# Mutating a nanobody against Sll1863

The target is the Sll1863 protein from Cyanophyceae: MSNPTTMSAQEKEAYKEKVKAKIDQLNAHIDQMSAEAREKTADANINYQRTMKELQAQRDALMGKWQDLQQSGEAAWDELQAGLEKSWSELANTFEQIKKQF

The starting nanobody, numbered sequentially along its chain: QVQLVESGGGLVQPGGSLRLSCAASGFSIDSILINALGWFRQAPGQGLEAVAAIYILSSSTYYADSVKGRFTISRDNSKNTLYLQMNSLRAEDTAVYYCAASLSRGSVPAEYFDYWGQGTLVTVSS

Structure prediction before any mutation:
Amino acid sequence: MSNPTTMSAQEKEAYKEKVKAKIDQLNAHIDQMSAEAREKTADANINYQRTMKELQAQRDALMGKWQDLQQSGEAAWDELQAGLEKSWSELANTFEQIKKQF
Amino acid sequence: QVQLVESGGGLVQPGGSLRLSCAASGFSIDSILINALGWFRQAPGQGLEAVAAIYILSSSTYYADSVKGRFTISRDNSKNTLYLQMNSLRAEDTAVYYCAASLSRGSVPAEYFDYWGQGTLVTVSS
Repeated sequence: MSNPTTMSAQEKEAYKEKVKAKIDQLNAHIDQMSAEAREKTADANINYQRTMKELQAQRDALMGKWQDLQQSGEAAWDELQAGLEKSWSELANTFEQIKKQF
Repeated sequence: QVQLVESGGGLVQPGGSLRLSCAASGFSIDSILINALGWFRQAPGQGLEAVAAIYILSSSTYYADSVKGRFTISRDNSKNTLYLQMNSLRAEDTAVYYCAASLSRGSVPAEYFDYWGQGTLVTVSS
């Protein structure tokens, strides 16, 4: 039988603490990549700039899901957690694409 | 239950290739909680050595100097599986290979990895 899907209040708080730490790391990393993108010139840079813009949009979407999760009640937690995880997965995939291309 | 299961080990001749797989269950390898995914190895009578790692938020992978250019770490999120492609194998690559996942801050030191597989033996011999 699969484990219960309902997290305890303490487990939810531990999850939020880890997510916040990851959000802080993400924001610092994106800020660094944005600064590096501004230092790049012209023609080699166009696809990198577009992909960075997509990454920033995905970060903004993730931040919206994070805000919703922090404000959630018990009944909405599972759906909001799943949405946050999906938004993160899309962002992580974009990181891999940047590494693969650049 | 969180579980990592390695497969793909075996006996291979020098210069040969193997691909190791690490199937994860009980968590998604692309979860926001995952900080890093990695491969470690331990040769008989030696300590545990970090072989390769992927960091989700950084644009870098780690490879031990002894495997650079020969080994490639990768993952397939749809199969929830981490891979290690090992080419141009040498006798000194003989070891038990472990996959591992980090949910805490950390990088290559094994103490930063929270979940571990049981290992798969790779023997490189004539």

All structures and effects described here are computed predictions, and none has been confirmed by experiment.

## D30L

Asp30, in the binder's CDR1, hydrogen-bonds to target Ser89. If D30L is made, the binder is predicted to bind far better, and this variant becomes the reference.

Leu30 rests against target Ser89, and its backbone hydrogen-bonds to target Trp88. Binder Arg75 and Asn77 also gain contacts with target Glu96. A nonpolar side chain probably settles more easily against this helix than a carboxylate, which is costly to strip of water.

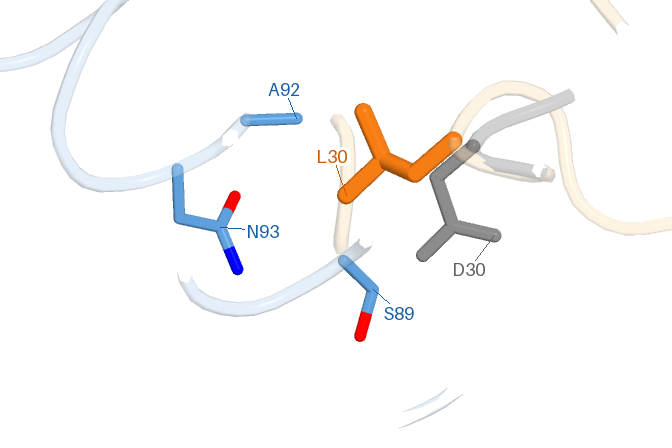
D30L beside target Ser89, Ala92 and Asn93, with the old side chain gray, the new one orange and target residues blue. Here and below, any dashes link polar atoms that lie close in one sampled model; a bond that most other predictions lack is treated as absent in the text.

## I32F

Ile32 of CDR1 nestles among target Tyr15, Val19, Lys22, Glu85 and Trp88, with backbone hydrogen bonds to Lys22 and Glu85. For this binder, I32F is predicted to hinder binding severely.

No reliable binding arrangement emerges. The pocket probably cannot accommodate a rigid aromatic ring.

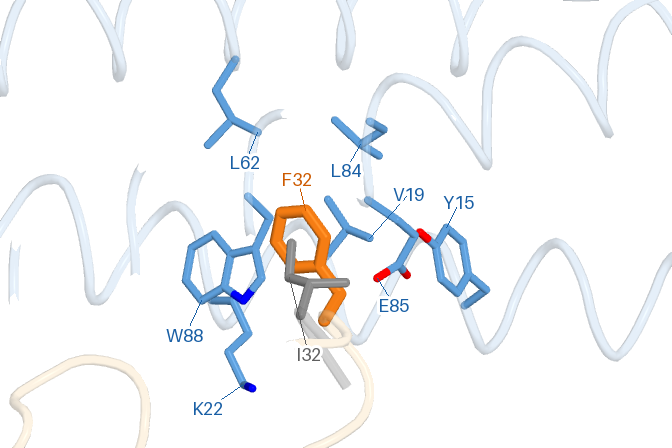
I32F among target Tyr15, Val19, Lys22, Glu85 and Trp88.

## L33D

Leu33 of CDR1 lies against target Tyr15 and Lys18. The binder with L33D is expected to bind less avidly than the reference.

Asp33 forms a salt bridge with target Lys18 but sits near the like charge of target Glu85, and binder Leu30 and Ile32 each lose a backbone hydrogen bond. Repulsion and lost packing seem to outweigh the new ion pair.

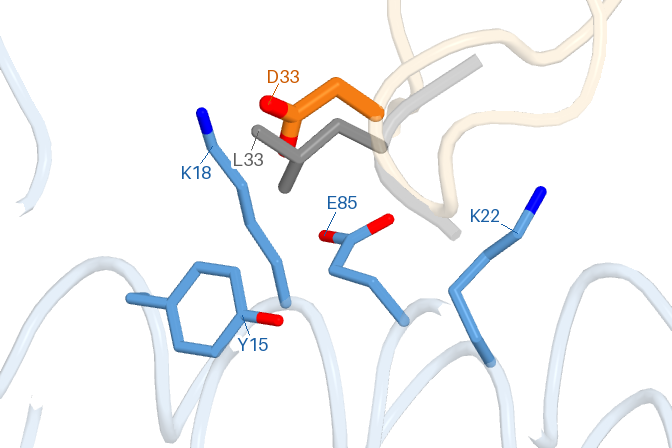
L33D with target Tyr15, Lys18, Lys22 and Glu85.

## N35S

Asn35 of CDR1 only grazes target Lys22. Should N35S be adopted, the target is predicted to be held about equally tightly, so the reference stands.

Ser35 hydrogen-bonds to that lysine, but such a bond may gain little over those both groups can make with water.

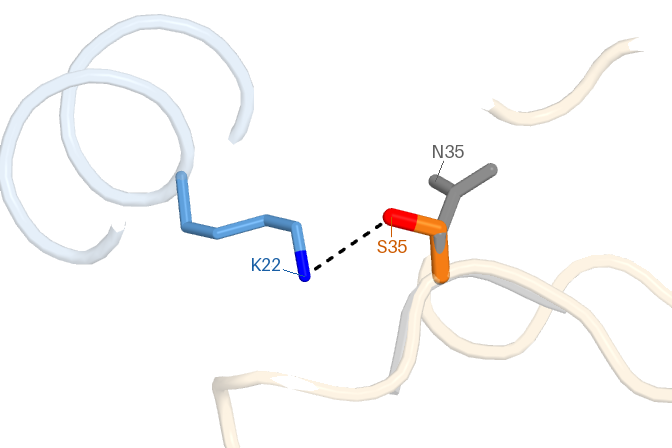
N35S beside target Lys22.

## I34Y

Ile34 of CDR1 meets the target through a backbone hydrogen bond to Lys22. If I34Y is made, modelled binding worsens.

Tyr34 keeps this bond, while binder Ile32 loses its own to the same lysine. The larger side chain may shift the loop.

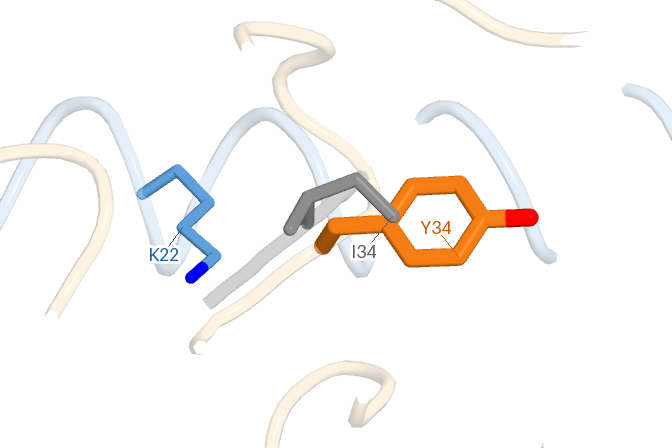
I34Y near target Lys22.

## L57F

Leu57 of CDR2 packs against target Gln25, Leu26, Trp88 and Phe95. For this binder, L57F hinders predicted binding.

Phe57 exchanges target Gln25 for His29 and keeps the other partners, while binder Arg75 no longer packs against target Glu96. The ring may fit less snugly, although the contacts give no clear cause.

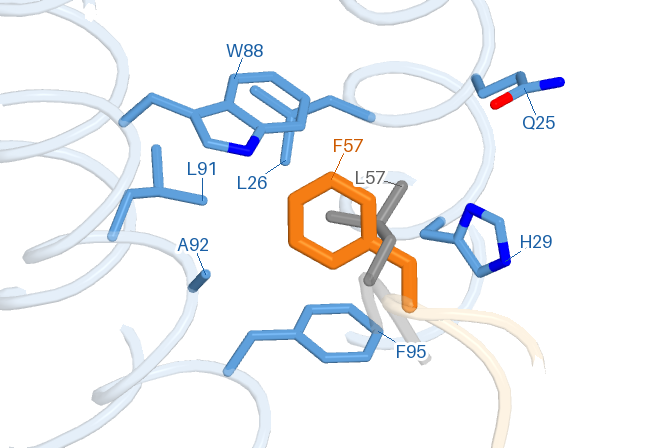
L57F among target Gln25, Leu26, His29, Trp88 and Phe95.

## S104R

Ser104 of CDR3 has no consistent contact with the target. The binder with S104R is expected to bind about as avidly as the reference, which is retained.

Arg104 finds no lasting partner either, suggesting that this position lies outside the working interface.

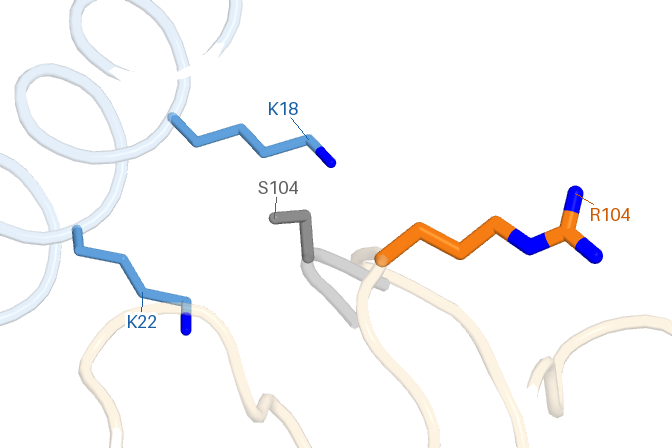
S104R with target Lys18 and Lys22.

## N35R

This mutation replaces binder Asn35, which brushes target Lys22, with arginine. Should N35R be adopted, the target is expected to be held more weakly.

Arg35 likewise makes only glancing contact, and binder Arg75 loses its packing against target Glu96. A positive charge beside the lysine may be unfavorable.

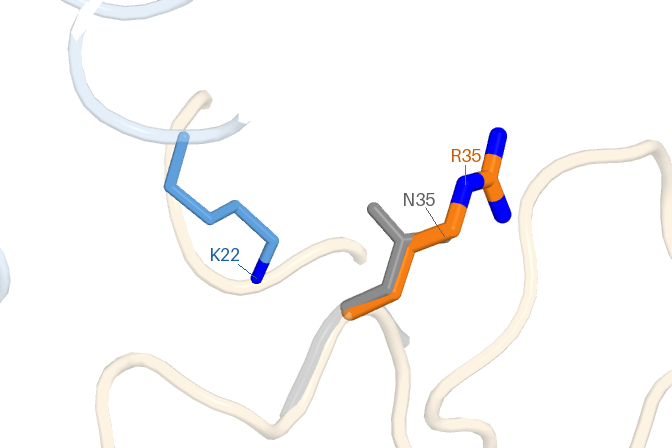
N35R beside target Lys22.

## S31D

Ser31 of CDR1 hydrogen-bonds to target Glu85. If S31D is made, the binder is predicted to bind far worse.

The variant cannot be placed on the target with confidence. Aspartate probably replaces a hydrogen bond donor with a charge that repels the glutamate.

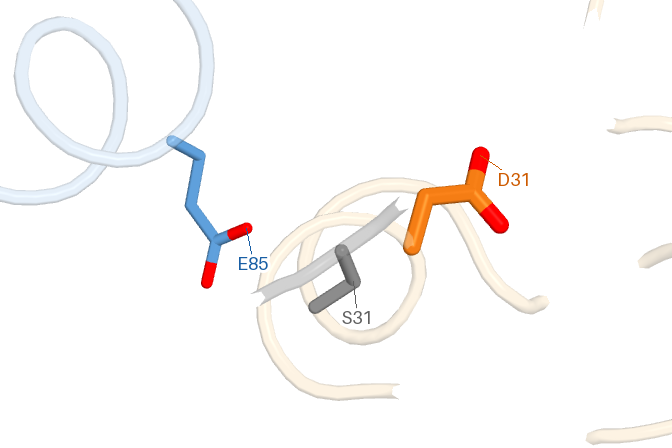
S31D laid onto the reference pose, beside target Glu85.

## L57N

Binder Leu57 covers the largely hydrophobic patch of target Gln25, Leu26, Trp88 and Phe95. For this binder, L57N greatly hinders computed binding.

Asn57 hydrogen-bonds to target Gln25 and leans on target Lys22, abandoning the hydrophobic partners. Since asparagine is not much smaller than leucine, polarity is the likely problem.

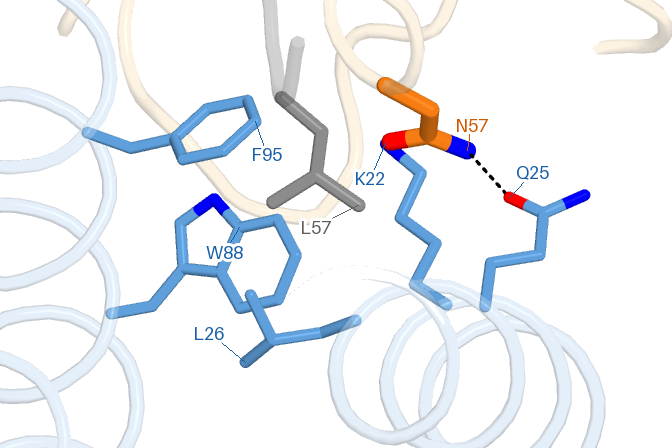
L57N with target Lys22, Gln25, Leu26, Trp88 and Phe95.

## S31K

Here lysine replaces binder Ser31, the hydrogen-bonding partner of target Glu85. The binder with S31K is expected to bind far less avidly than the reference.

No dependable complex is predicted, despite the complementary charge. As both aspartate and lysine fare badly, the site probably calls for a small, neutral side chain.

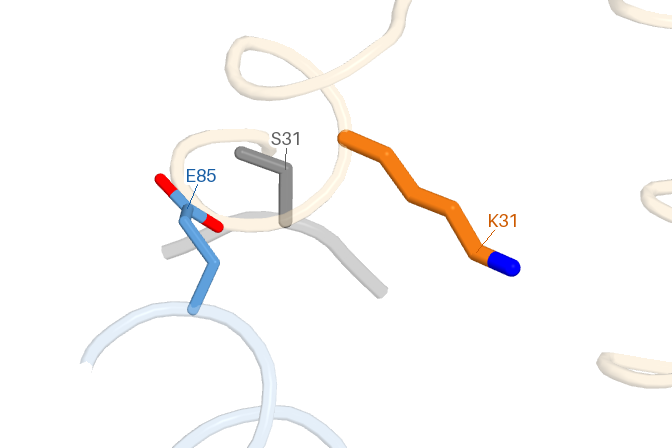
S31K laid onto the reference pose, beside target Glu85.

## N35W

Binder Asn35, in marginal contact with target Lys22, now becomes tryptophan. Should N35W be adopted, the target is predicted to be held more tightly. This variant, carrying D30L and N35W, becomes the reference.

Trp35 lies across target Ala21, Lys22 and Gln25. Its broad ring probably buries helix surface that asparagine, serine and arginine leave uncovered. Binder Arg75 loses its packing against target Glu96 here too, so that contact appears dispensable.

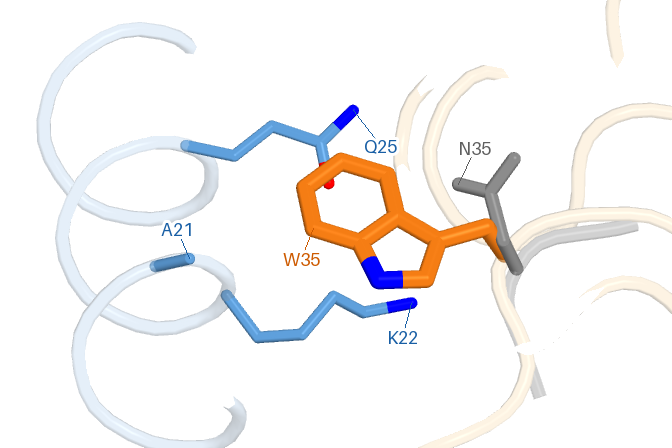
N35W with target Ala21, Lys22 and Gln25.

## I32K

Binder Ile32 still occupies the pocket of target Tyr15, Val19, Lys22, Glu85 and Trp88. If I32K is made, predicted binding becomes far worse.

The prediction settles on no trustworthy arrangement. Burying a charge among these largely nonpolar surfaces is probably too costly.

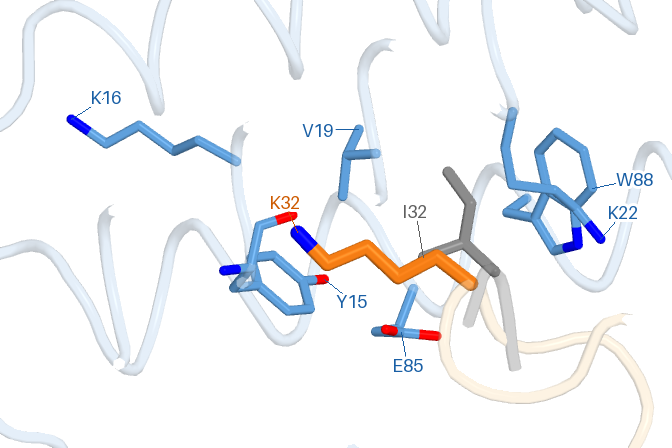
I32K laid onto the reference pose, among target Tyr15, Val19, Lys22, Glu85 and Trp88.

## S31D

In the current reference, binder Ser31 keeps its hydrogen bond to target Glu85. For this binder, S31D is again predicted to hinder binding severely.

The binding geometry is once more uncertain. The added packing from binder Trp35 apparently cannot offset the likely repulsion.

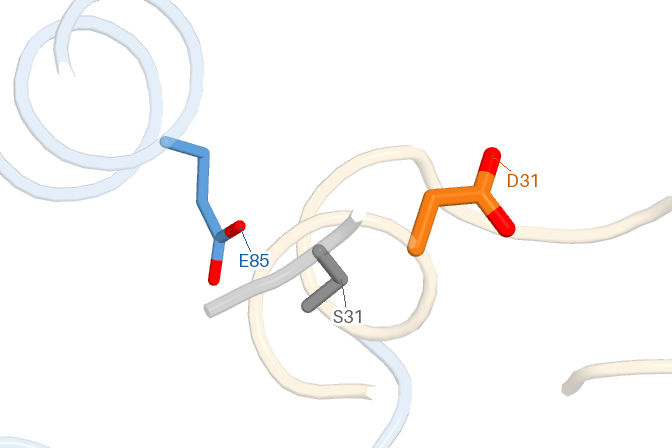
S31D laid onto the current reference pose, beside target Glu85.

## F27G

Phe27 of CDR1 makes no persistent target contact. The binder with F27G is expected to bind far less avidly than the reference.

No convincing complex results, and direct contacts do not explain the loss. Phenylalanine here often anchors CDR1 to the body of a nanobody, so glycine may loosen the loop.

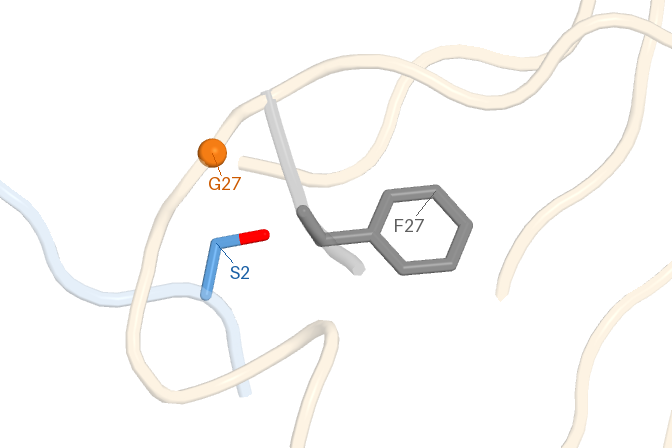
F27G laid onto the reference pose, with target Ser2.

## L30F

Binder Leu30 rests on target Ser89 and makes a backbone hydrogen bond to target Trp88. Should L30F be adopted, the target is predicted to be held more weakly.

Phe30 merely skims target Trp88, Ser89 and Asn93, and binder Asn77 loses its hydrogen bonds to target Asn93 and Glu96. The ring may prop this edge of the interface open.

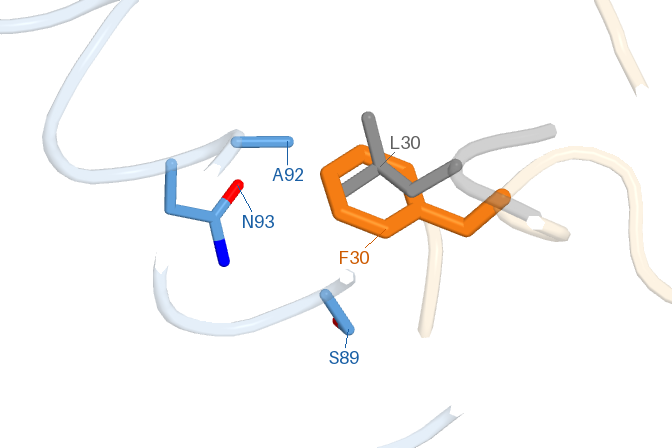
L30F beside target Ser89, Ala92 and Asn93.

## L33A

Binder Leu33 spans target Tyr15 and Lys18. If L33A is made, the binder is expected to bind far worse.

Ala33 scarcely reaches the lysine, and binder Ile32 stops packing against target Glu85. Together with L33D, this suggests that the position needs nonpolar bulk.

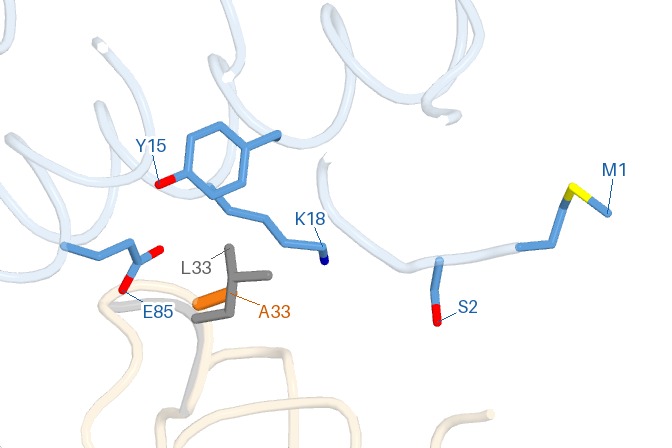
L33A with target Tyr15, Lys18 and Glu85.

## I34Q

Binder Ile34 contacts target Lys22 through its backbone. For this binder, I34Q greatly hinders predicted binding.

The variant has no well-defined placement, which the contacts do not explain, since glutamine offers the same backbone. Considered alongside I34Y, the result suggests that isoleucine helps shape the loop.

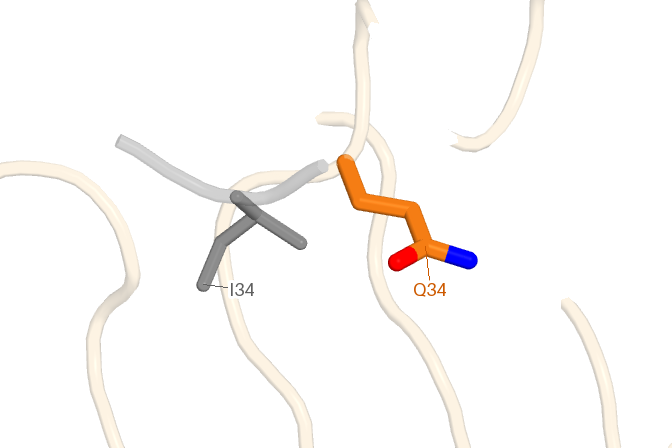
I34Q, with no target residue close enough to be drawn.

## D30L with N35W

The best design overall carries D30L and N35W. It is predicted to bind far better than the starting nanobody, with moderate confidence in the modelled interface.

Its sequence is: QVQLVESGGGLVQPGGSLRLSCAASGFSILSILIWALGWFRQAPGQGLEAVAAIYILSSSTYYADSVKGRFTISRDNSKNTLYLQMNSLRAEDTAVYYCAASLSRGSVPAEYFDYWGQGTLVTVSS

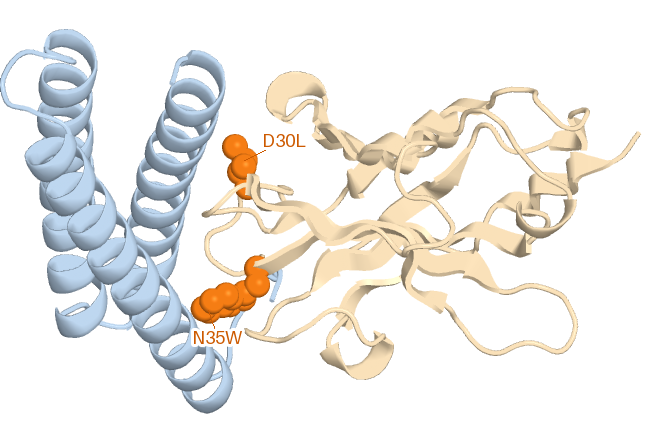
The final complex, with the target pale blue, the binder pale orange and the side chains from D30L and N35W as orange spheres.

The predictions favor a binder that meets the target's helices with well-fitted nonpolar side chains, mostly from CDR1. Binder Ile32 fills the pocket around target Tyr15, Val19 and Trp88, while binder Leu30 and Leu33 pack nearby and Trp35 spreads over target Ala21, Lys22 and Gln25. In CDR2, Leu57 suits the patch around target Leu26, Trp88 and Phe95.

The predictions also favor a small hydrogen-bonding residue, Ser31, opposite target Glu85. Framework Arg75 and Asn77 add modelled polar contacts with target Glu96, though neither is tested by mutation. Binder Phe27 and Ile34 are best kept, probably as supports for the loop. The changes predicted to weaken binding, and so best avoided, include charges at binder positions 31 to 33, arginine at 35, phenylalanine at 30, 32 or 57, a shortened side chain at 33 and a polar one at 57.